# A nanobody on the helical face of a MarR family regulator

The surface this nanobody covers is almost entirely helical, and it mixes aromatic and small nonpolar side chains with polar and acidic ones. It belongs to a MarR family winged helix-turn-helix transcriptional regulator from Lacticaseibacillus.

Target sequence: MNLGEDDQIVDKIFQVSQSEKNVIHRQLKTFGLNAIQARALNFIADHPGTIQKSLSEHLGKPGATTTNILKVLETSGLIVRRVQETNERQKQLYLSPAGQETAAAVRQIFIEMENRIRSLLAKNEQDLLLRLLDQVQAGLANAQ

Starting nanobody: EVQLVESGGGLVQAGGSLRLSCVASGITVETAFLAWYRQPPGNERDWVATILGDRTIYADSVKGRFTVSRDNAKNTLYLQMNSLEPEDTATYYCWDRGRKIWGQGTLVTVSS

Co-folded model of the target and the binder:
């Protein structure tokens, strides 16, 4: 099977995605995180006081999976939960000081990846790539 | 023995500047994962700035005013603090994340 000799768009998108994932994974590992935990942490950084339901919707994961993600982040000392004065059953999510440090580092990792990719392309090529990827993504979402 | 010793704190007027030092023993500052934290009176410690390899990362409240750096020859981490505000009043701590070691702290008081 000569899959590596065929430069189909599907194969190229997959290969680029795997390359990004490998770099991001290695960088996140130095902070003790996987990708979904990093996404959760950054969502809380951008939305202080958010609740688990909003996080689950953002992550596209069931509540039970989100509960497990939050337990890991809390046990690692990266988030805290606070009760609302008017609703003791609904806990608001905030970053701890260590969580703020970690979220800033995660954000820097992704900024560096974006800059790395952009440095490989001319400006017009960057703009074209974004438009083409948006077009493909929209078409695939409609075919579901 | 592994130690981090902070110095350079003191009383300064709002708008002023200070440079804090963290001298390390038993830790090589060049390769260590180091941070500055601060504890305002009556409050928990807050993250201020981190140096990791060539990365320097800052809390939003201090970006543009504070700069973290190191001098490998003196095995010392620095925090340059400019445009100080009364809200910057705190005990400042050096933290080694890898070894989980705090320094003793140095007090910074910013008067209005």
């Amino acid at each position: 099977m000569n899959l590596g000799e065929d430069d189909q768009i599907v194969d190229k998108i997959f290969q680029v995605s795997q390359s990004e994932k490998n770099v991001i994974h290695r960088q996140l590992k130095t902070f003790g995180l996987n990708a979904i935990q990093a996404r959760a942490l950054n969502f809380i950084a951008d939305h202080p006081g958010t609740i688990q339901k909003s996080l689950s919707e953002h992550l596209g994961k069931p509540g039970a999976t989100t509960t497990n993600i939050l337990k890991v982040l809390e046990t690692s000392g990266l988030i805290v939960r606070r009760v609302q004065e008017t609703n003791e059953r609904q806990k608001q999510l905030y970053l701890s000081p260590a969580g703020q440090e970690t979220a800033a580092a995660v954000r820097q990792i992704f900024i560096e990846m974006e800059n790395r990719i952009r440095s490989l392309l001319a400006k017009n090529e960057q703009d074209l790539l974004l438009r083409l990827l948006d077009q493909v993504q929209a078409g695939l979402a409609n075919a579901q | 023995e592994v130690q981090l010793v902070e110095s350079g704190g003191g009383l300064v007027q709002a708008g002023g500047s200070l440079r804090l030092s963290c001298v390390a023993s038993g830790i090589t500052v060049e390769t260590a994962f180091l941070a500055w934290y601060r504890q305002p009176p009556g409050n928990e410690r807050d993250w201020v700035a981190t140096i990791l390899g060539d990365r320097t990362i800052y809390a939003d409240s201090v970006k543009g005013r504070f700069t973290v750096s190191r001098d490998n020859a003196k095995n010392t981490l620095y925090l340059q603090m400019n445009s100080l505000e009364p809200e910057d009043t705190a005990t400042y701590y050096c933290w080694d994340r890898g070894r989980k070691i705090w320094g003793q702290g140095t007090l910074v008081t910013v008067s209005s």

Residues are numbered sequentially along each chain, without an antibody numbering scheme. On the target, one helical stretch presents Gln27, Thr30 and Phe31, and another runs from Pro97 through Glu101 and Ala105 to Glu112.

The structures and binding effects here are model predictions, and experiments might show something different. Each variant is built on and compared with the parent, meaning the best design so far. The first parent is the starting nanobody, which has no reliable modelled position on the target.

## CDR1 beside target Phe31 and Glu101

Phe33Trp, in the binder's CDR1, is predicted to improve binding. The nanobody now settles into a defined pose, in which Trp33 lies against target Phe31 and hydrogen-bonds to target Glu101. Phenylalanine and tryptophan both offer an aromatic face, but only tryptophan has a ring NH to donate to a carboxylate. That double ability probably suits a spot where an aromatic and an acidic residue are neighbours. This variant becomes the parent.

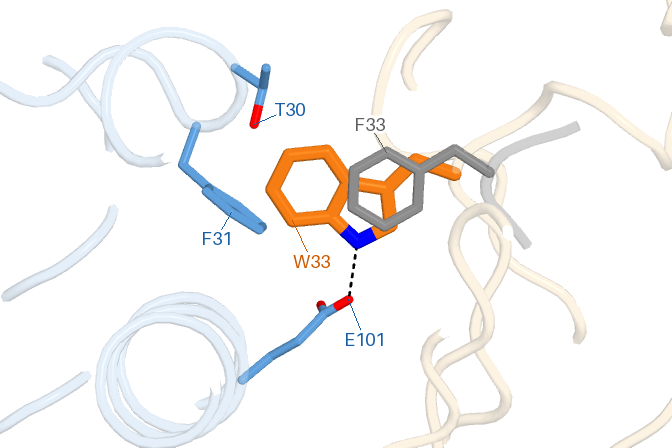
Phe33Trp near target Thr30, Phe31 and Glu101, with the old side chain in gray, the new one in orange and target residues in blue. Dashes in these pictures mark polar contacts in a single prediction; the discussion ignores those that don't recur across predictions.

With Trp33Glu, predicted affinity is far lower, and the model can no longer place the nanobody with confidence. Glutamate has no ring to lay against target Phe31, and it brings a negative charge to the place where the indole donated a hydrogen bond to Glu101. Lost packing and charge repulsion are both plausible causes, and Trp33 stays.

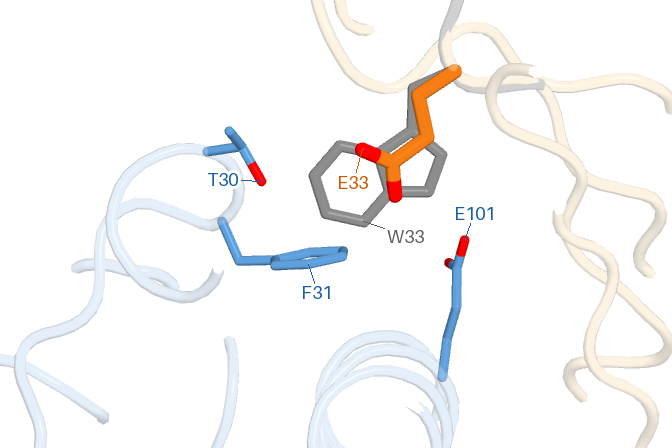
Trp33Glu overlaid on the parent's pose, with target Thr30, Phe31 and Glu101.

Ala35Tyr, also in CDR1, is predicted to impair binding. The parent's alanine only grazes target Glu101, and the tyrosine variant has no dependable pose. A light contact need not mean there is room to spare: a phenol ring may crowd Glu101 or the binder's own neighbouring side chains. The alanine is kept.

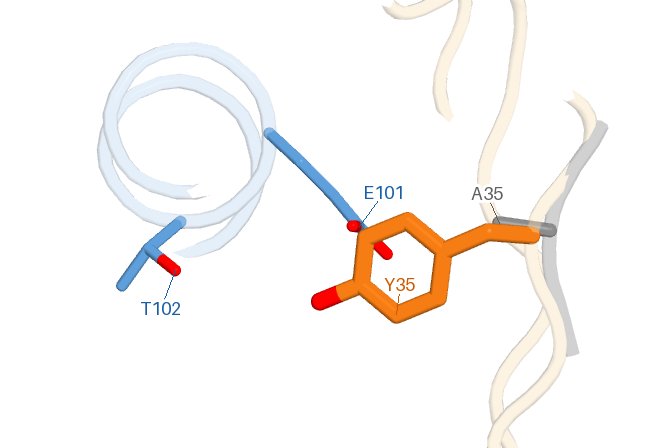
Ala35Tyr superimposed on the parent's pose, beside target Glu101 and Thr102.

## CDR2 across the two helices

The CDR2 pair Thr50Ile/Leu52Ile gives a much lower predicted affinity. In the parent, binder Thr50 rests against target Glu101 and hydrogen-bonds to it, while Leu52 leans on target Phe31. The variant has no settled pose. Isoleucine at 50 removes a hydroxyl next to a carboxylate, and at 52 it moves the side-chain branch closer to the backbone, which could disturb the fit. Either could be responsible, and neither is retained.

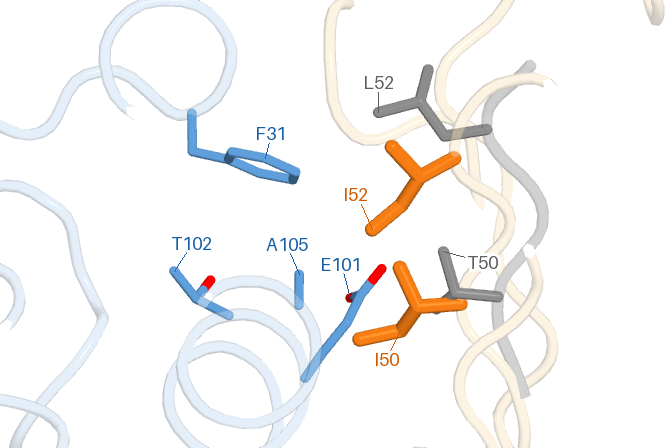
Thr50Ile/Leu52Ile laid onto the parent's pose, with target Phe31, Glu101, Thr102 and Ala105.

Arg55Asn, further along CDR2, is predicted to impair binding severely. The parent's arginine reaches both helices, hydrogen-bonding to target Gln27 while it packs against Glu112 and forms a salt bridge with it. With asparagine, the complex is no longer well defined. This shorter, neutral side chain probably cannot cover the same stretch of surface, and the parent keeps Arg55.

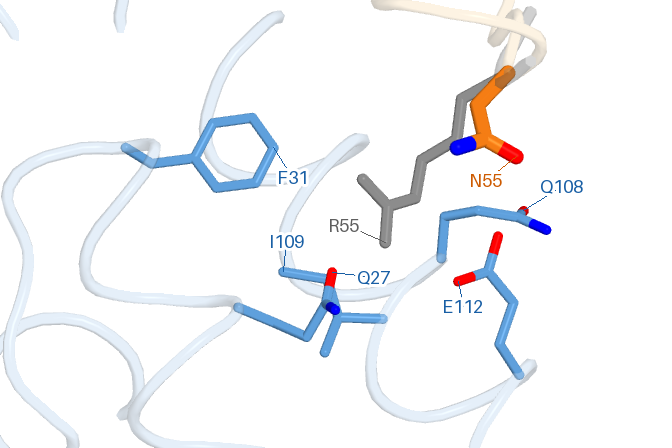
Arg55Asn placed on the parent's pose, among target Gln27, Phe31, Gln108, Ile109 and Glu112.

For Thr50Ser/Thr56Arg, both in CDR2, predicted affinity is higher. Binder Ser50 keeps the threonine's hydrogen bond and packing with target Glu101, so the methyl group is dispensable for those contacts. Position 56 makes no consistent contact with the target before or after. Elsewhere, the binder's framework residue Trp47 gains packing against target Pro97. A smaller residue at 50 might let the surfaces settle together differently, but the two edits are not tested separately and neither can take the credit. Both pass into the new parent.

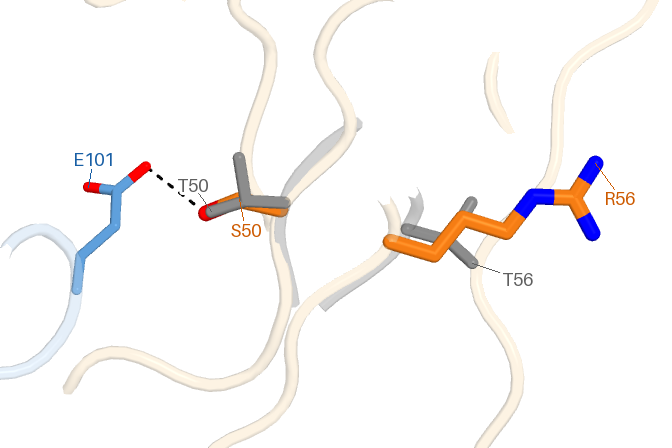
Thr50Ser/Thr56Arg, shown with target Glu101.

Leu52His leaves predicted affinity essentially unchanged. The binder's leucine touches target Phe31, whereas the histidine finds no lasting partner on the target. Since that packing can go at no evident cost, it seems to contribute little in this parent, which remains as it is.

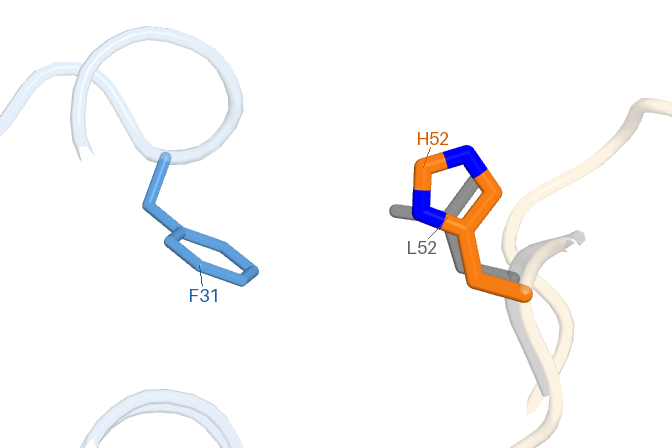
Leu52His next to target Phe31.

Predicted affinity is much lower with Arg55Gly. In this parent, binder Arg55 hydrogen-bonds to target Gln27, lies against Gln108 and Glu112, and makes its salt bridge to Glu112. Glycine removes the whole side chain and loosens the backbone, and no trustworthy pose remains. Like asparagine, it suggests that position 55 needs a substantial side chain, although neither edit separates size from charge. It is discarded.

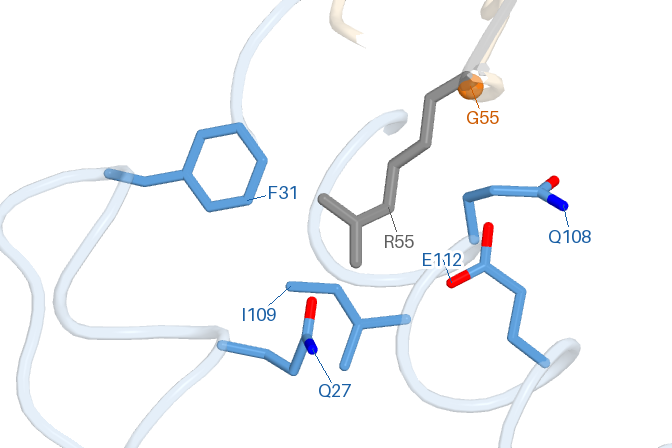
Arg55Gly overlaid on the parent's pose, with target Gln27, Phe31, Gln108, Ile109 and Glu112.

## CDR2 and CDR3 around target Glu101

Ser50Arg/Arg97Asn is predicted to impair binding greatly, and the model finds no clear way to dock the variant. In the parent, Ser50 hydrogen-bonds to target Glu101, while Arg97 in CDR3 forms a salt bridge with the same glutamate and a hydrogen bond to target Thr102. The edits in effect move a positive charge from one binder position to another. A charge helps only if it fits and points the right way: arginine may be too bulky at 50, and asparagine cannot form a salt bridge from 97. The parent is unchanged.

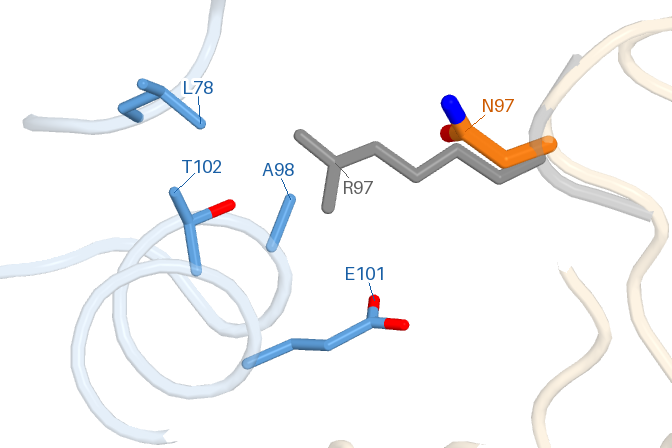
Arg97Asn from the Ser50Arg/Arg97Asn variant, laid onto the parent's pose near target Leu78, Ala98, Glu101 and Thr102.

Arg97Asp alone also makes predicted affinity far lower. The arginine's links to target Glu101 and Thr102 give way to a variant with no reliable pose. Aspartate is short and would put a negative charge near the glutamate that arginine pairs with. This single edit shows that the model is sensitive to binder position 97 in its own right, and Arg97 is retained.

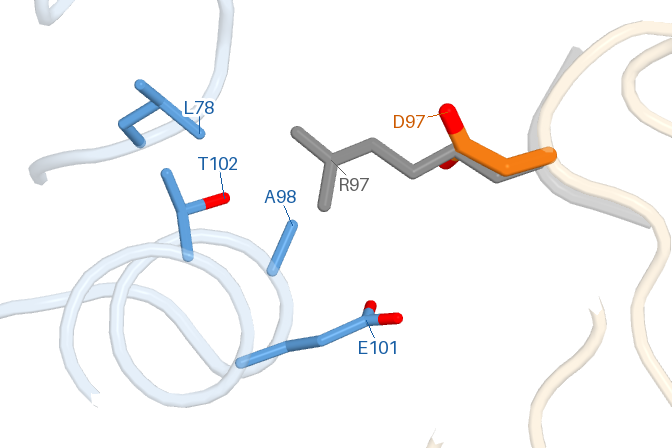
Arg97Asp superimposed on the parent's pose, with target Leu78, Ala98, Glu101 and Thr102.

## The patch between target Phe31 and Ile109

Leu52His/Arg55Phe, in CDR2, is predicted to improve binding. Binder Phe55 gives up the arginine's hydrogen bond to target Gln27 and its salt bridge to Glu112. It still packs against Gln108 and Glu112, and it adds the nonpolar Phe31 and Ile109. His52 lies on target Phe31, as the leucine does in the parent, and also hydrogen-bonds to the backbone of Thr30. Binder Ile57 gains contact with Phe31 as well, while binder Tyr37 loses a hydrogen bond to Glu101.

Because Leu52His alone makes little difference, the gain probably comes from Phe55 or from the two acting together. Position 55 evidently does not require a charge. Covering nonpolar surface with a ring may be worth more here than a salt bridge, which must compete with water. The double variant is the new parent.

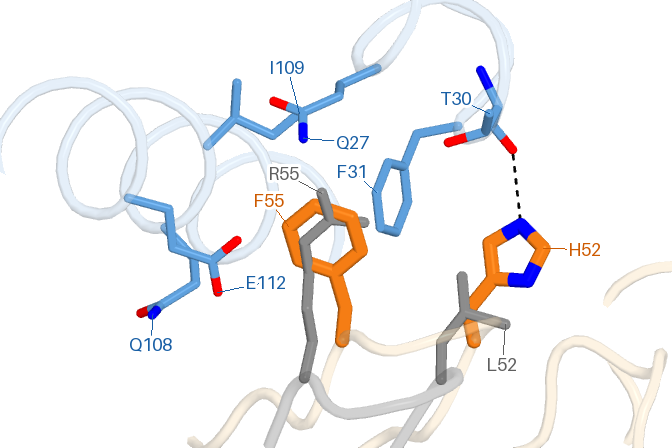
Leu52His/Arg55Phe with target Gln27, Thr30, Phe31, Gln108, Ile109 and Glu112.

With Phe55Ile/Arg97Pro, predicted affinity is far lower and the nanobody has no defined placement. Isoleucine remains hydrophobic but lacks the flat ring that spans target Phe31, Gln108, Ile109 and Glu112. Proline cannot reproduce the arginine's bonds to target Glu101 and Thr102, and it constrains the CDR3 backbone. The change at 97 could account for the loss by itself, so this says little about isoleucine at 55. Both edits are dropped.

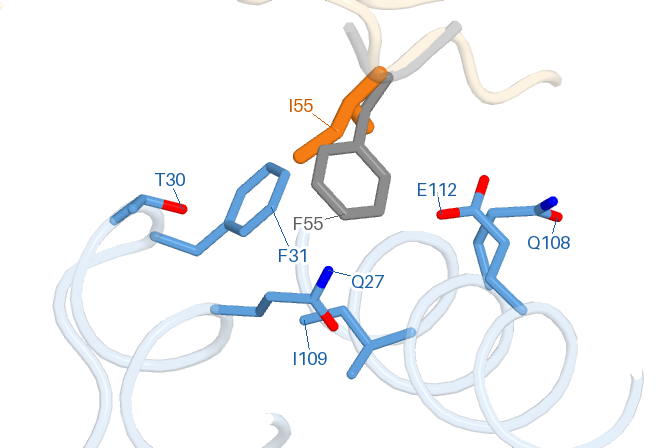
Phe55Ile from the Phe55Ile/Arg97Pro variant, placed on the parent's pose with target Gln27, Thr30, Phe31, Gln108, Ile109 and Glu112.

## The central face: target Phe31, Glu101 and the alanines

Trp33Gln/Ile57Phe, spanning CDR1 and CDR2, is predicted to impair binding sharply, although a pose survives. Binder Gln33 only brushes target Phe31 and lacks the tryptophan's packing and hydrogen bond with Glu101. Phe57 still covers target Ala104 and Ala105 but loses the isoleucine's contact with Phe31.

The changes spread through the binder. Phe55 comes away from target Phe31 and Ile109, and His52 trades its bond to the Thr30 backbone for one to Glu101, which Tyr37 also bonds. These new hydrogen bonds apparently do not make up for the dismantled cluster around Phe31. The two edits cannot be told apart, and neither is kept.

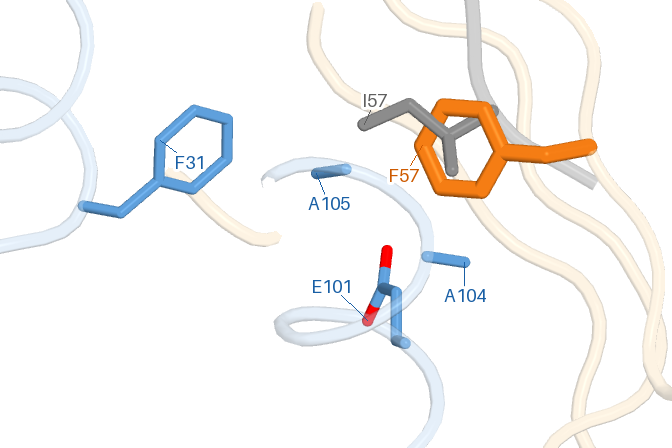
Ile57Phe from the Trp33Gln/Ile57Phe variant, with target Phe31, Glu101, Ala104 and Ala105.

Ile57Val/Arg97Lys likewise has a much lower predicted affinity. Binder Val57, one carbon shorter, touches target Ala104 and Gln108 but no longer Phe31 or Ala105. Lys97 makes only a glancing contact with target Glu101, without the arginine's salt bridge or its hydrogen bond to Thr102. Binder Tyr37 picks up a hydrogen bond to Glu101, and His52 loses its bond to the Thr30 backbone.

Both edits look conservative, yet each position loses contacts. Lysine keeps the charge but lacks the broad guanidinium group that can engage two partners at once. Their shares of the loss are unknown, and the parent stands.

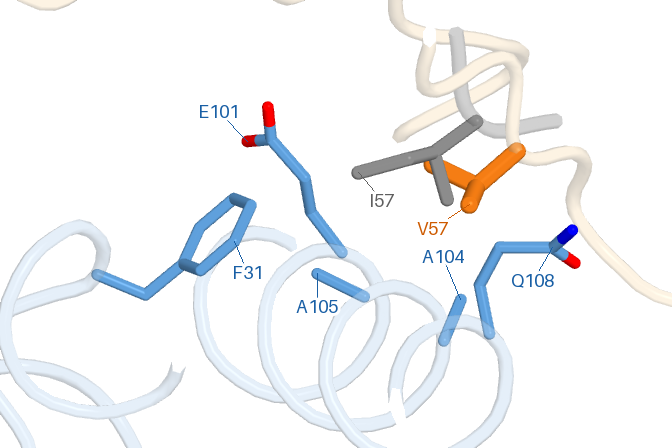
Ile57Val from the Ile57Val/Arg97Lys variant, with target Phe31, Glu101, Ala104, Ala105 and Gln108.

Trp33Phe/Ser50Lys is predicted to impair binding heavily, and no convincing pose emerges. In the parent, both binder residues pack against target Glu101 and hydrogen-bond to it, and Trp33 also covers Phe31. Phenylalanine restores the starting residue, which has no donor, and lysine puts a long chain where a small hydroxyl fits. Either could undermine the site, so neither is carried forward.

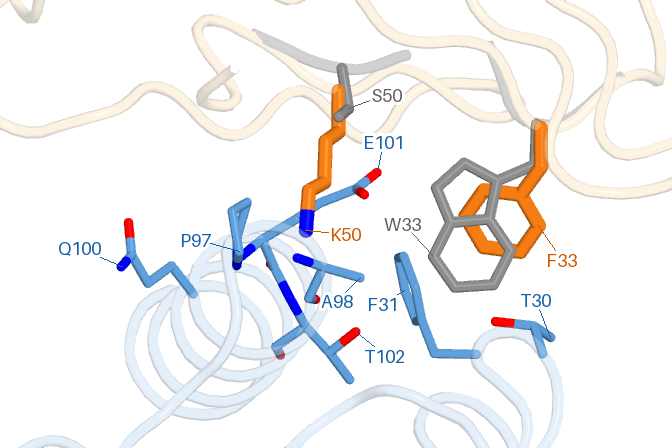
Trp33Phe/Ser50Lys laid onto the parent's pose, with target Thr30, Phe31, Pro97, Ala98, Gln100, Glu101 and Thr102.

## The CDR loops facing target Gln27 to Phe31

For Asp54Gly, in CDR2, predicted affinity is higher. Neither residue is in steady contact with the target. The neighbouring binder Phe55 gains packing against target Gln27, while binder Tyr37 loses its packing against Pro97. Glycine may let the loop turn more easily, or removing a negative charge may help near the target's acidic residues, but the contacts do not establish a cause. The variant takes over as parent.

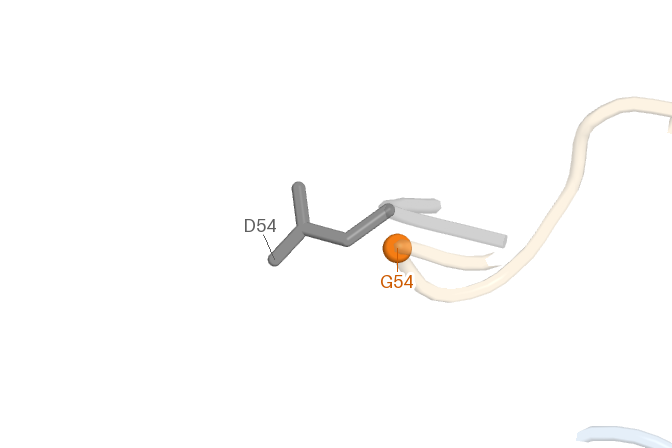
Asp54Gly, with no target residue close enough to be drawn.

Trp33His, back in CDR1, is predicted to impair binding. Binder His33 retains the packing on target Phe31 and the hydrogen bond to Glu101, but loses the tryptophan's packing against Glu101. Histidine supplies both an aromatic ring and a donor, which may be why the loss is milder than with glutamate. Its smaller ring probably fills the space less well, and Trp33 remains.

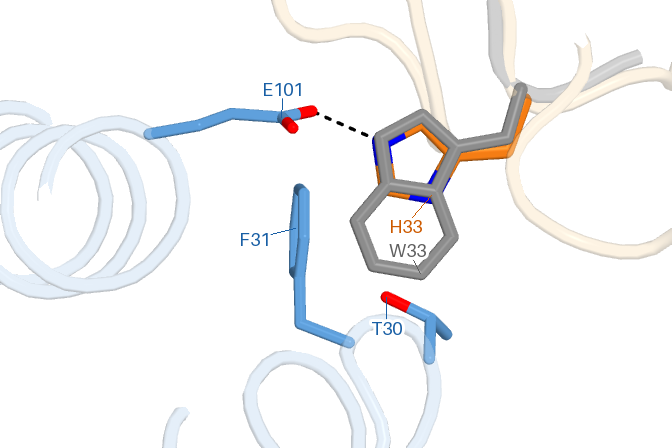
Trp33His beside target Thr30, Phe31 and Glu101.

## The assembled interface

The best design overall carries Phe33Trp/Thr50Ser/Leu52His/Asp54Gly/Arg55Phe/Thr56Arg. Its predicted affinity is far higher than that of the starting nanobody, though the model is only moderately confident of the interface.

Final nanobody: EVQLVESGGGLVQAGGSLRLSCVASGITVETAWLAWYRQPPGNERDWVASIHGGFRIYADSVKGRFTVSRDNAKNTLYLQMNSLEPEDTATYYCWDRGRKIWGQGTLVTVSS

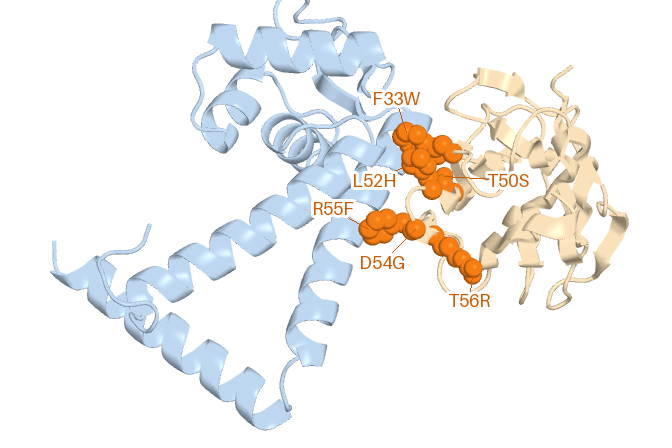
The whole final complex, with the target in pale blue, the binder in pale orange and side chains that differ from the start as orange spheres.

The predictions favor a binder that surrounds two target residues, Glu101 and Phe31. For Glu101, they favor a large aromatic donor at binder position 33, a small hydroxyl side chain at 50 and arginine at 97, which also reaches target Thr102. Trp47 in the framework adds packing against target Pro97, Gln100, Glu101 and Ala104.

For Phe31, they favor close packing from binder Trp33, His52, Phe55 and Ile57. Phe55 extends this cover to target Gln27, Gln108, Ile109 and Glu112, Ile57 lies over Ala104 and Ala105, and His52 bonds to the Thr30 backbone. Glycine is preferred to aspartate at binder position 54, even without a direct contact.

The single edits argue against acidic residues at binder positions 33 and 97, a smaller ring at 33, a bulky ring at 35 and a short side chain at 55. With less certainty, since they appear only in paired edits, the predictions also disfavor isoleucine or long basic residues at 50 and replacements for Ile57 that lose touch with target Phe31.